Redesigning an antibody against an XRE family regulator

The surface this antibody covers centers on a helix running from Ser16 to Ala24, where small alanines sit among arginines and a lysine. Beside it lie Phe76 and an acidic tail, Glu81 to Glu84. The target is an XRE family transcriptional regulator from Eubacteriales, and the binder is an antibody Fv whose heavy chain (HC) meets the helix and tail while its light chain (LC) reaches toward Gln29, Glu30 and Arg45. All structures and binding effects here are computed, and none has been tested by experiment.

Target sequence: MAKPLAPDGTKNLAGSRIRALRKARGLSQEELMRDLQLRGFDSERGVIKRMENGTRFVCDTELKIIAEYFGVSYDFLIEGEEEE

Starting antibody: VH: QVQLLESGGKLVKPGGSLRLSCAASGFTVKHYFMIWIRQAPGKGLEWISYIFPFIHKKIYADSLMGRFTISRDNAKNSLYLQMNSLRTEDTAVYYCAREGNGDDDSDDSQLGFDHWGQGTLVTVSS VL: DIVMTQSPLSLPVTPGEPASISCRSSQSLSESDRYSLLEWYLQKPGQSPQLLIYLDSNRASGVPDRFSGSGSGTDFTLKISRVEAEDAGVYYCMQLYQSRYTFGGGTKVEIK

Backbone model:
């Protein structure tokens, strides 16, 4: 049985926002990985790349760590944007 | 299907102001890093500025900070570059570009400026 | 800022022969995984630039496999295994380290 995908055919909704937030802080993907691992993120090499490009699922426990790390709401990560 | 079209380039006098526009079609501007790049006649490429998707962060090349302002109008799906205090050195073709956000399903993402407009010429001359 | 130096400035090439273009950065562009934050662009005469290579060695969509990128640290190379007439133009490397962009000065490839 196929796993559910986002409407655009990717495996997650948050990836492009994670990329924007990471680049806004001037972090490399590896630097972000190290910072998230310090907060209990259990991951292997390349996970940030695959989350950001939408080829990896992001579960709710991972979203929680990411939201806390960046100081943003879950709503922002999934569908939010700053007002224009 | 993705297209970018710059407009607004013209002859202006030194000290003048000009706003360039970049109309996008085939994608939603607010979801992408959007970039301005210029090329003086017979010279190489020079990055000017970019604007973040989803947030109000903007980054400028150091030499141009304070004179140029990047902005986005999400309702018109357009990118802008406001240029003030223009100098003869600002004479160039101005390109807008989109940075890809790596949405294929390989373990590599396609990044880089994957789509460019055809450019608009700004001439700053007495 | 990171300075990008390309050589040669001009490269005349006979059709069917290989070509090699060098790009050097003033500081390392390596991530600590296996890629560097370097891209290659081609600007054909009278056209906008187009992406050839991203993340130092990955070909962009539609780019022929005769183009290859390699290198690490501060030294990078774009190779064309057999140059064709349509490959004429100016090649630029670009770094994107630390969320900033710098282009090299360009290498003009001319087909003889």
């Amino acid at each position: 049985m196929a796993k559910p995908l986002a409407p655009d055919g990717t495996k997650n909704l948050a990836g492009s926002r994670i990329r924007a937030l990471r680049k806004a802080r001037g972090l490399s993907q590896e630097e972000l990985m190290r910072d998230l691992q310090l907060r209990g993120f259990d991951s292997e090499r390349g996970v940030i790349k695959r989350m950001e490009n939408g080829t990896r699922f992001v579960c709710d426990t991972e979203l929680k760590i990411i939201a806390e790390y960046f100081g943003v709401s879950y709503d922002f990560l999934i569908e939010g944007e700053e007002e224009e | 299907q993705v297209q970018l079209l710059e407009s607004g380039g013209k002859l202006v006098k030194p000290g003048g102001s000009l706003r360039l526009s970049c109309a996008a079609s085939g994608f939603t501007v607010k979801h992408y890093f959007m970039i301005w790049i210029r090329q003086a006649p017979g010279k190489g490429l020079e990055w000017i500025s970019y604007i973040f998707p989803f947030i109000h962060k903007k980054i400028y090349a150091d030499s141009l900070m304070g004179r140029f302002t990047i902005s986005r109008d999400n309702a018109k799906n357009s990118l802008y570059l406001q240029m003030n205090s223009l100098r003869t050195e600002d004479t160039a073709v101005y390109y807008c570009a989109r940075e890809g956000n790596g949405d294929d399903d390989s373990d590599d993402s396609q990044l880089g400026f994957d789509h460019w407009g055809q450019g608009t010429l700004v001439t700053v001359s007495s | 800022d990171i300075v990008m130096t390309q050589s040669p400035l001009s490269l005349p090439v006979t059709p069917g022969e290989p070509a090699s273009i060098s790009c050097r950065s003033s500081q390392s562009l390596s991530e600590s995984d296996r890629y560097s934050l370097l891209e290659w662009y081609l600007q054909k005469p009278g056209q906008s630039p187009q992406l050839l290579i991203y993340l130092d060695s990955n070909r962009a969509s539609g780019v022929p496999d005769r183009f290859s990128g390699s290198g690490s640290g501060t030294d990078f190379t774009l190779k064309i295994s057999r140059v064709e007439a349509e490959d004429a133009g100016v090649y630029y490397c670009m770094q994107l380290y630390q969320s900033r962009y710098t282009f090299g000065g360009g290498t003009k490839v001319e087909i003889k």

Numbering is sequential along each chain, with no antibody scheme applied. Binder residues carry HC or LC, and the rest belong to the target. Each round mutates the working design, the best one so far, and is compared with it.

What does HC Phe54Leu do? This CDR-H2 phenylalanine packs against Ser16, Arg17 and Glu81, and its backbone hydrogen-bonds to that of Glu82. The modelled interface deteriorates sharply, leaving no reliable pose. Leucine keeps the hydrophobic character, so the likely loss is the broad, flat ring that spans helix and tail.

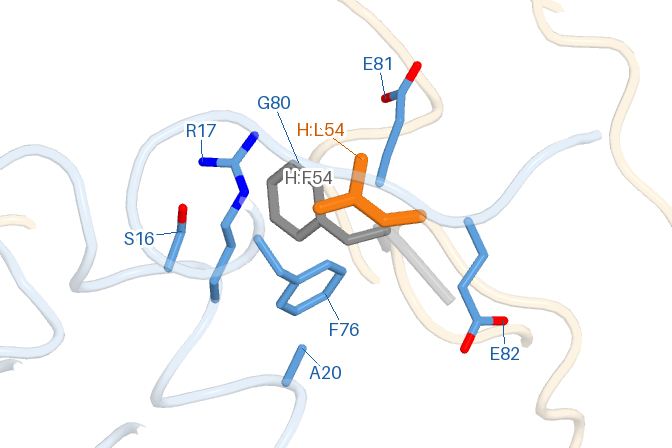
HC Phe54Leu overlaid on the earlier pose near Ser16, Arg17 and Glu81, with the old side chain gray, the new one orange and target residues blue. Only one of the repeated predictions is pictured each time, with dashes for its possible hydrogen bonds; a bond that most other predictions lack is treated as absent in the text.

How does HC Gly100Ser fare in CDR-H3? The glycine backbone hydrogen-bonds to Arg19. The mutation is predicted to be tolerated without a gain, and the working design stays. Serine only grazes Arg19. HC Ser106 gains a backbone hydrogen bond to Lys49 while HC Lys30 loses its hold on Glu81, changes that may roughly cancel.

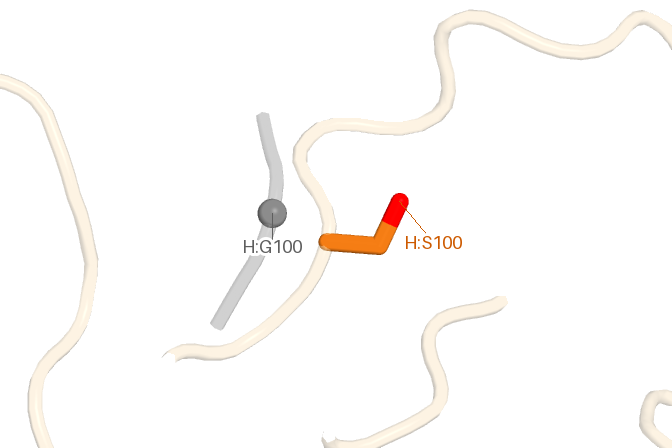
HC Gly100Ser, with no target residue close enough to be drawn.

What follows from HC Glu99Asp + LC Ser32Tyr? The CDR-H3 glutamate forms salt bridges with Arg19 and Lys23, and the CDR-L1 serine hydrogen-bonds to Glu30. The predicted effect is strongly negative, and the antibody cannot be placed with confidence. Aspartate may be too short to reach its partners, or tyrosine too bulky for its site.

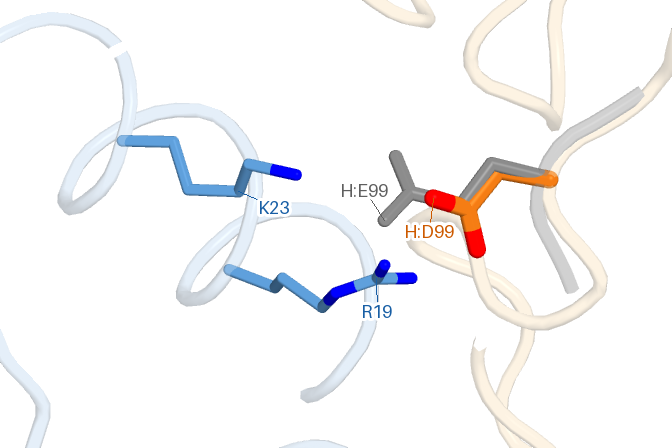
HC Glu99Asp overlaid on the earlier pose, with Arg19 and Lys23.

What about HC Phe54Met + HC Gly102Gln? The ring lies between helix and tail, while the CDR-H3 glycine just brushes Asn53. Predicted affinity falls steeply, with no dependable arrangement of the complex. Flexible methionine may replace a rigid ring poorly, echoing leucine, although losing the glycine could also disturb its loop.

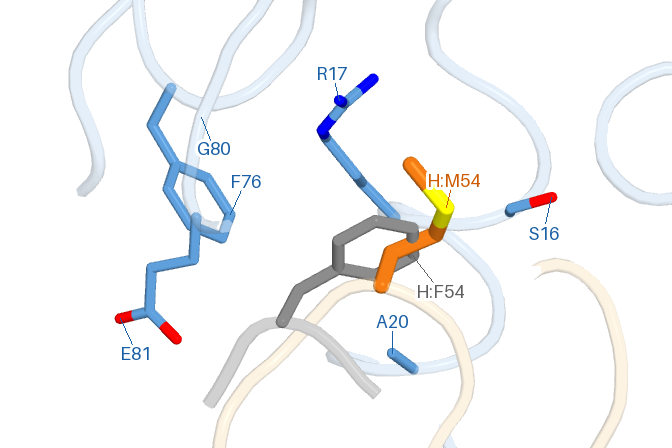
HC Phe54Met beside Ser16, Arg17, Phe76 and Glu81.

What happens with HC Phe33Gln? This CDR-H1 ring rests on Arg19, Ala20 and Lys23. The mutation is predicted to be severely damaging, and no convincing pose emerges. Arginine and lysine have long hydrocarbon stems beneath their charges. Together with alanine, these probably form a nonpolar patch that suits a ring better than an amide.

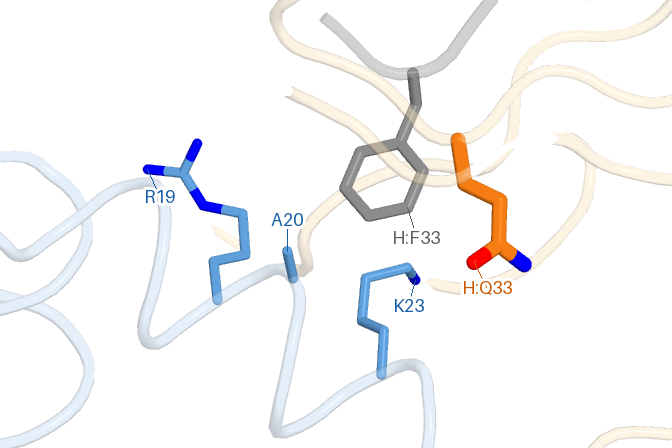
HC Phe33Gln with Arg19, Ala20 and Lys23.

And HC Phe33Asn + HC Ser109Arg? The phenylalanine covers that same patch, while the CDR-H3 serine has no lasting contact with the target. The pair is predicted to impair binding greatly, leaving the docking uncertain. A short amide seems unlikely to cover what glutamine could not, though the added arginine may share the blame.

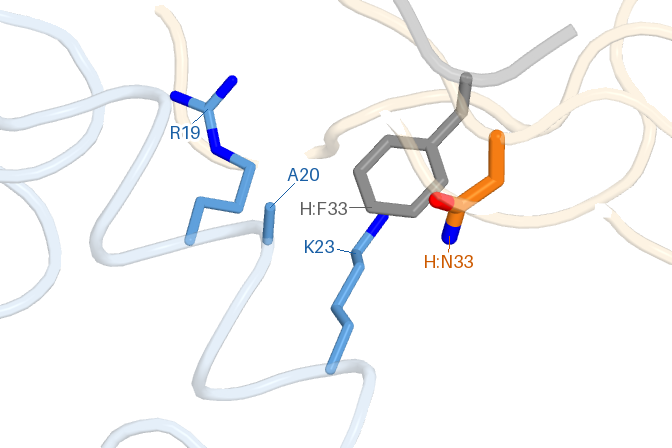
HC Phe33Asn next to Arg19, Ala20 and Lys23.

What comes of HC Asp103Asn? This CDR-H3 aspartate makes only glancing contact with Asn53. The modelled interface improves, and the variant becomes the working design. The new asparagine packs against Thr10. It has nearly the same shape as aspartate but no charge, which may let it settle against the target more easily from a loop crowded with acids.

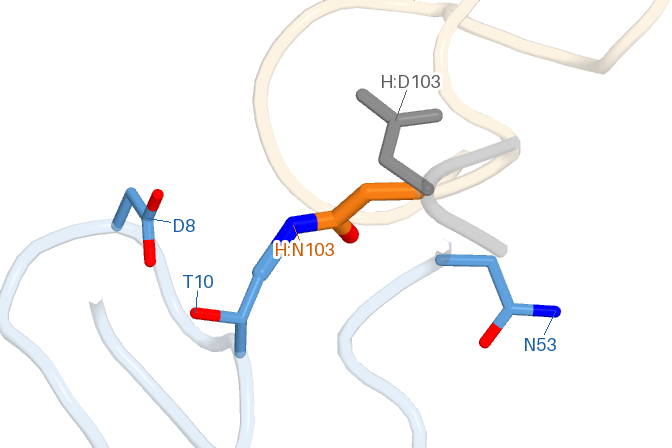
HC Asp103Asn with Asp8, Thr10 and Asn53.

How do the neighboring mutations HC Phe54Val + HC Ile55Tyr play out? The phenylalanine leans on Ser16, Arg17 and Glu81, and the isoleucine on Phe76 and Glu82. The predicted effect is heavily negative, with no trustworthy pose. Valine may leave a gap and tyrosine may crowd Phe76, but their effects cannot be separated.

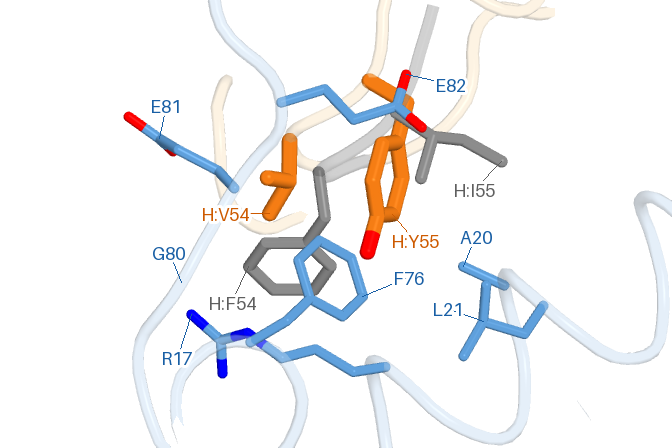
HC Phe54Val + HC Ile55Tyr overlaid on the earlier pose, near Arg17, Phe76, Glu81 and Glu82.

Where does HC Phe54Asp + HC Glu99Tyr lead? The original residues supply the packing between helix and tail and the salt bridges to Arg19 and Lys23. Predicted affinity drops drastically, and the model finds no settled binding mode. Aspartate would put a negative charge near Glu81, while tyrosine removes one that complements the basic helix. Either could be costly.

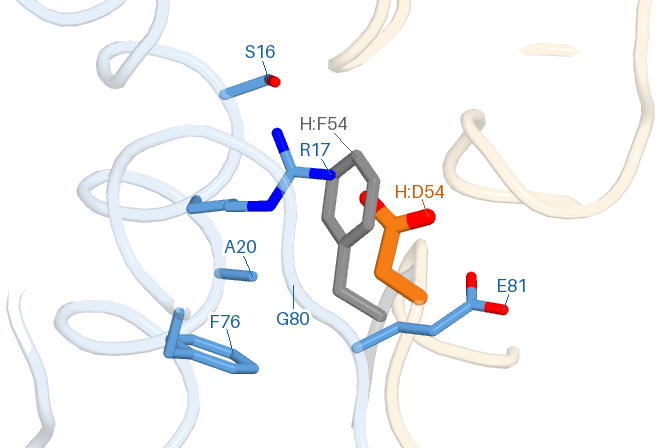
HC Phe54Asp overlaid on the earlier pose, with Ser16, Arg17 and Glu81.

What is the effect of HC Pro53Val + LC Tyr35Phe? The CDR-H2 proline sits against Ala20, and the CDR-L1 tyrosine now packs against Lys49. The modelled interface deteriorates badly, and the pose becomes unreliable. Proline may shape the loop that presents HC Phe54, though the missing tyrosine hydroxyl could matter too.

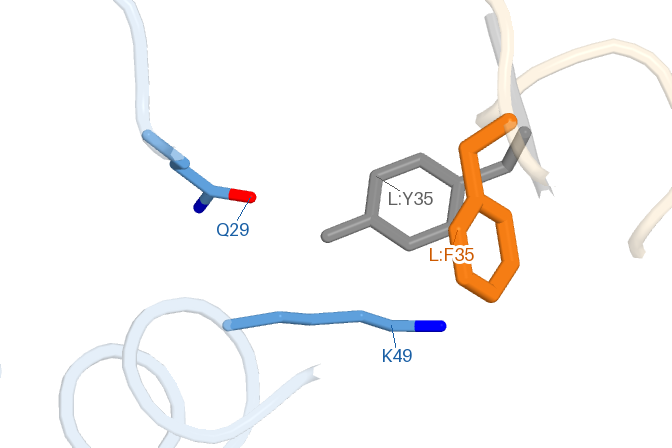
LC Tyr35Phe overlaid on the earlier pose, with Gln29 and Lys49.

How about HC Phe33Trp + LC Leu55Ala? The phenylalanine lies across Arg19, Ala20 and Lys23, while the CDR-L2 leucine hardly reaches Lys49. This is predicted to be highly damaging, with no credible placement of the antibody. Tryptophan may be too large for the site, or trimming the leucine may remove support for nearby loops.

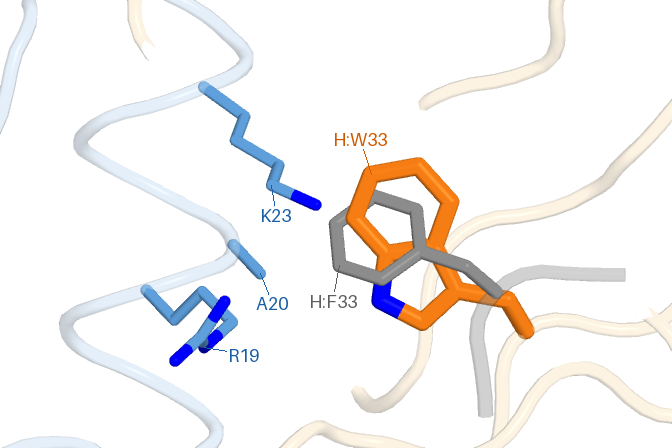
HC Phe33Trp beside Arg19, Ala20 and Lys23.

What does LC Ser32Thr + LC Ser99Glu bring? The first serine now only skims Glu30, and the second, in CDR-L3, hydrogen-bonds to the backbone of Lys23. Predicted affinity falls, though less steeply than in the previous round. Threonine makes no stable contact, and glutamate merely grazes Lys23 and Ala24. HC Lys57 gains a hydrogen bond to the Ala24 backbone, apparently too little to make up for the one lost.

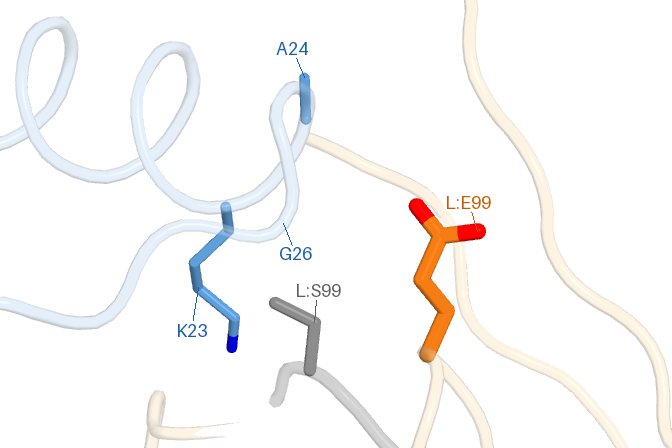
LC Ser99Glu with Lys23, Ala24 and Gly26.

What happens with HC Phe54Trp + HC Asn101Asp? The phenylalanine packs on Ser16, Arg17 and Glu81, while the CDR-H3 asparagine lightly touches Glu52 and Asn53. The predicted effect is neutral, so the working design is unchanged. Tryptophan gives up Glu81 but keeps the helix packing and the backbone bond to Glu82, and adds a hydrogen bond to Ser16. The aspartate's backbone bonds to Arg19, and HC Asp104 gains a salt bridge with Lys49. Set against leucine, methionine, valine and aspartate, this suggests that HC position 54 needs an aromatic ring.

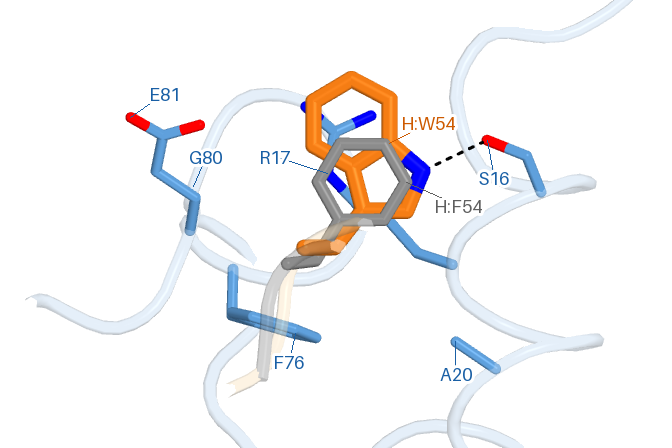
HC Phe54Trp with Ser16, Arg17, Phe76 and Glu81.

How does the complex respond to HC Lys30Arg + LC Arg34Gln? The CDR-H1 lysine forms a salt bridge with Glu81, and the CDR-L1 arginine presses against Arg45, a like charge. The pair is predicted to improve binding and enters the working design. HC Arg30 bridges both Glu81 and Glu84 and hydrogen-bonds to the Glu82 backbone, while LC Gln34 still packs on Arg45. Arginine's broad charged tip plausibly gathers more of the tail, and glutamine likely relieves repulsion, but neither mutation is tested alone.

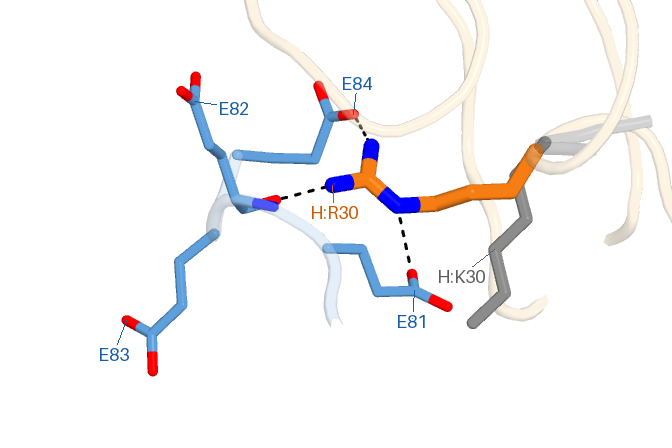
HC Lys30Arg with the tail from Glu81 to Glu84.

What results from HC Phe33Tyr + HC Gly102Pro? In the current design, the phenylalanine packs on Lys23 and the glycine scarcely meets Asn53. Predicted affinity falls sharply. Tyrosine still packs on Lys23 and proline now rests against Asn53, so the contacts do not explain the loss. A poorly accommodated hydroxyl or a strained CDR-H3 backbone is possible.

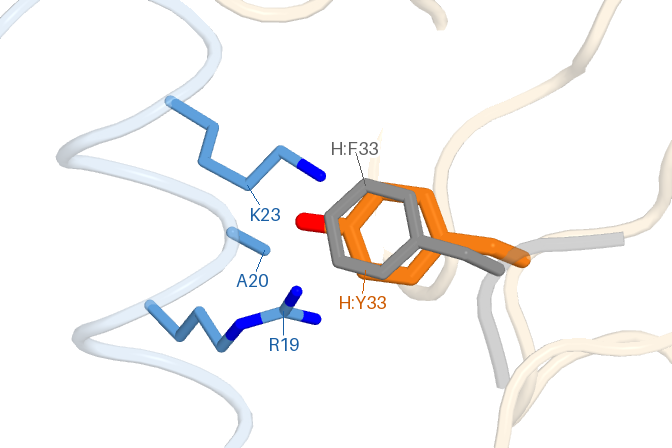
HC Phe33Tyr near Arg19, Ala20 and Lys23.

And what of HC Phe33Ala + LC Ser99Gly? Both original residues meet Lys23, the ring by packing and the serine by a hydrogen bond to its backbone. The modelled interface deteriorates greatly. Neither replacement keeps a steady contact. HC Tyr50 picks up a hydrogen bond to Lys23 and HC Phe54 reaches Phe76, but HC Arg30 and HC Arg72 lose their salt bridges to Glu84, and HC Arg30 ends up near the similarly charged Arg17. Loosening the grip on the helix may shift the antibody enough to disturb the tail.

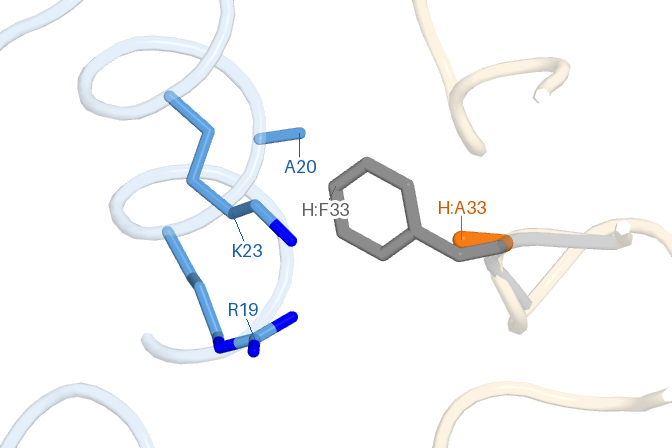
HC Phe33Ala with Arg19, Ala20 and Lys23.

What does HC His56Arg + HC Asn101Thr do? The CDR-H2 histidine lies along Glu82 to Glu84, hydrogen-bonding to the tail, while the asparagine brushes Ser16, Glu52 and Asn53. The pair is predicted to be advantageous and is carried forward. Arginine keeps the hydrogen bonds and packs on Glu83 and Glu84, threonine retains the same faint contacts, and HC Phe33 regains Arg19. A firmer positive charge may suit the acidic tail, but the arginine forms no salt bridge, and the contacts leave the source of the gain unclear.

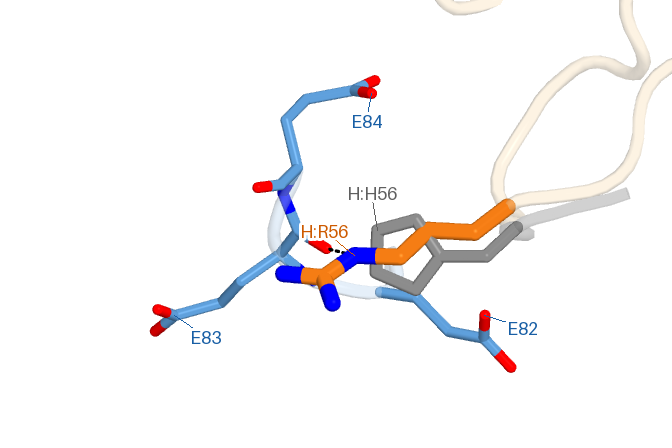
HC His56Arg beside Glu82, Glu83 and Glu84.

That variant is the best overall, combining HC Lys30Arg + HC His56Arg + HC Asn101Thr + HC Asp103Asn + LC Arg34Gln. It is predicted to bind far better than the starting antibody, with a confidently modelled interface.

Final antibody: VH: QVQLLESGGKLVKPGGSLRLSCAASGFTVRHYFMIWIRQAPGKGLEWISYIFPFIRKKIYADSLMGRFTISRDNAKNSLYLQMNSLRTEDTAVYYCAREGTGNDDSDDSQLGFDHWGQGTLVTVSS VL: DIVMTQSPLSLPVTPGEPASISCRSSQSLSESDQYSLLEWYLQKPGQSPQLLIYLDSNRASGVPDRFSGSGSGTDFTLKISRVEAEDAGVYYCMQLYQSRYTFGGGTKVEIK

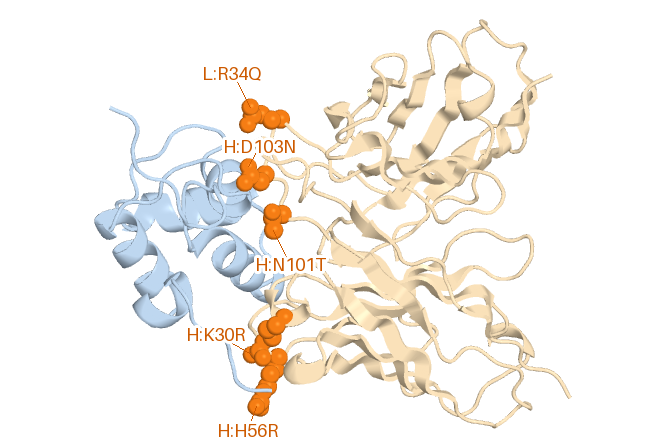
The whole final complex, with the target pale blue, the binder pale orange and the side chains that differ from the start as orange spheres.

So what does this target want? The predictions favor nonpolar cover over the helix, with phenylalanine at HC 33 and an aromatic ring at HC 54, where tryptophan is also tolerated. HC Phe52, HC Pro53 and HC Ile55 extend that packing over Ala20, Ala24 and Phe76. Every variant that changes HC Phe33 fares much worse, although only glutamine is tried alone.

Around this core, the models favor complementary charge. Arginines at HC 30 and HC 56 face the acidic tail, supported at Glu84 by framework residues HC Arg72 and HC Asn74. Acids meet the basic residues: HC Glu99 pairs with Arg19, LC Glu31 with Arg22 and LC Asp33 with Arg45. Neutral amides appear to suit HC 103 and LC 34.

The predictions argue against nonaromatic residues at HC 54, replacing HC Phe33 and keeping a positive charge next to Arg45. More tentatively, since these changes only come in pairs, they favor leaving HC Pro53, HC Glu99, HC Gly102 and LC Ser99 as they are.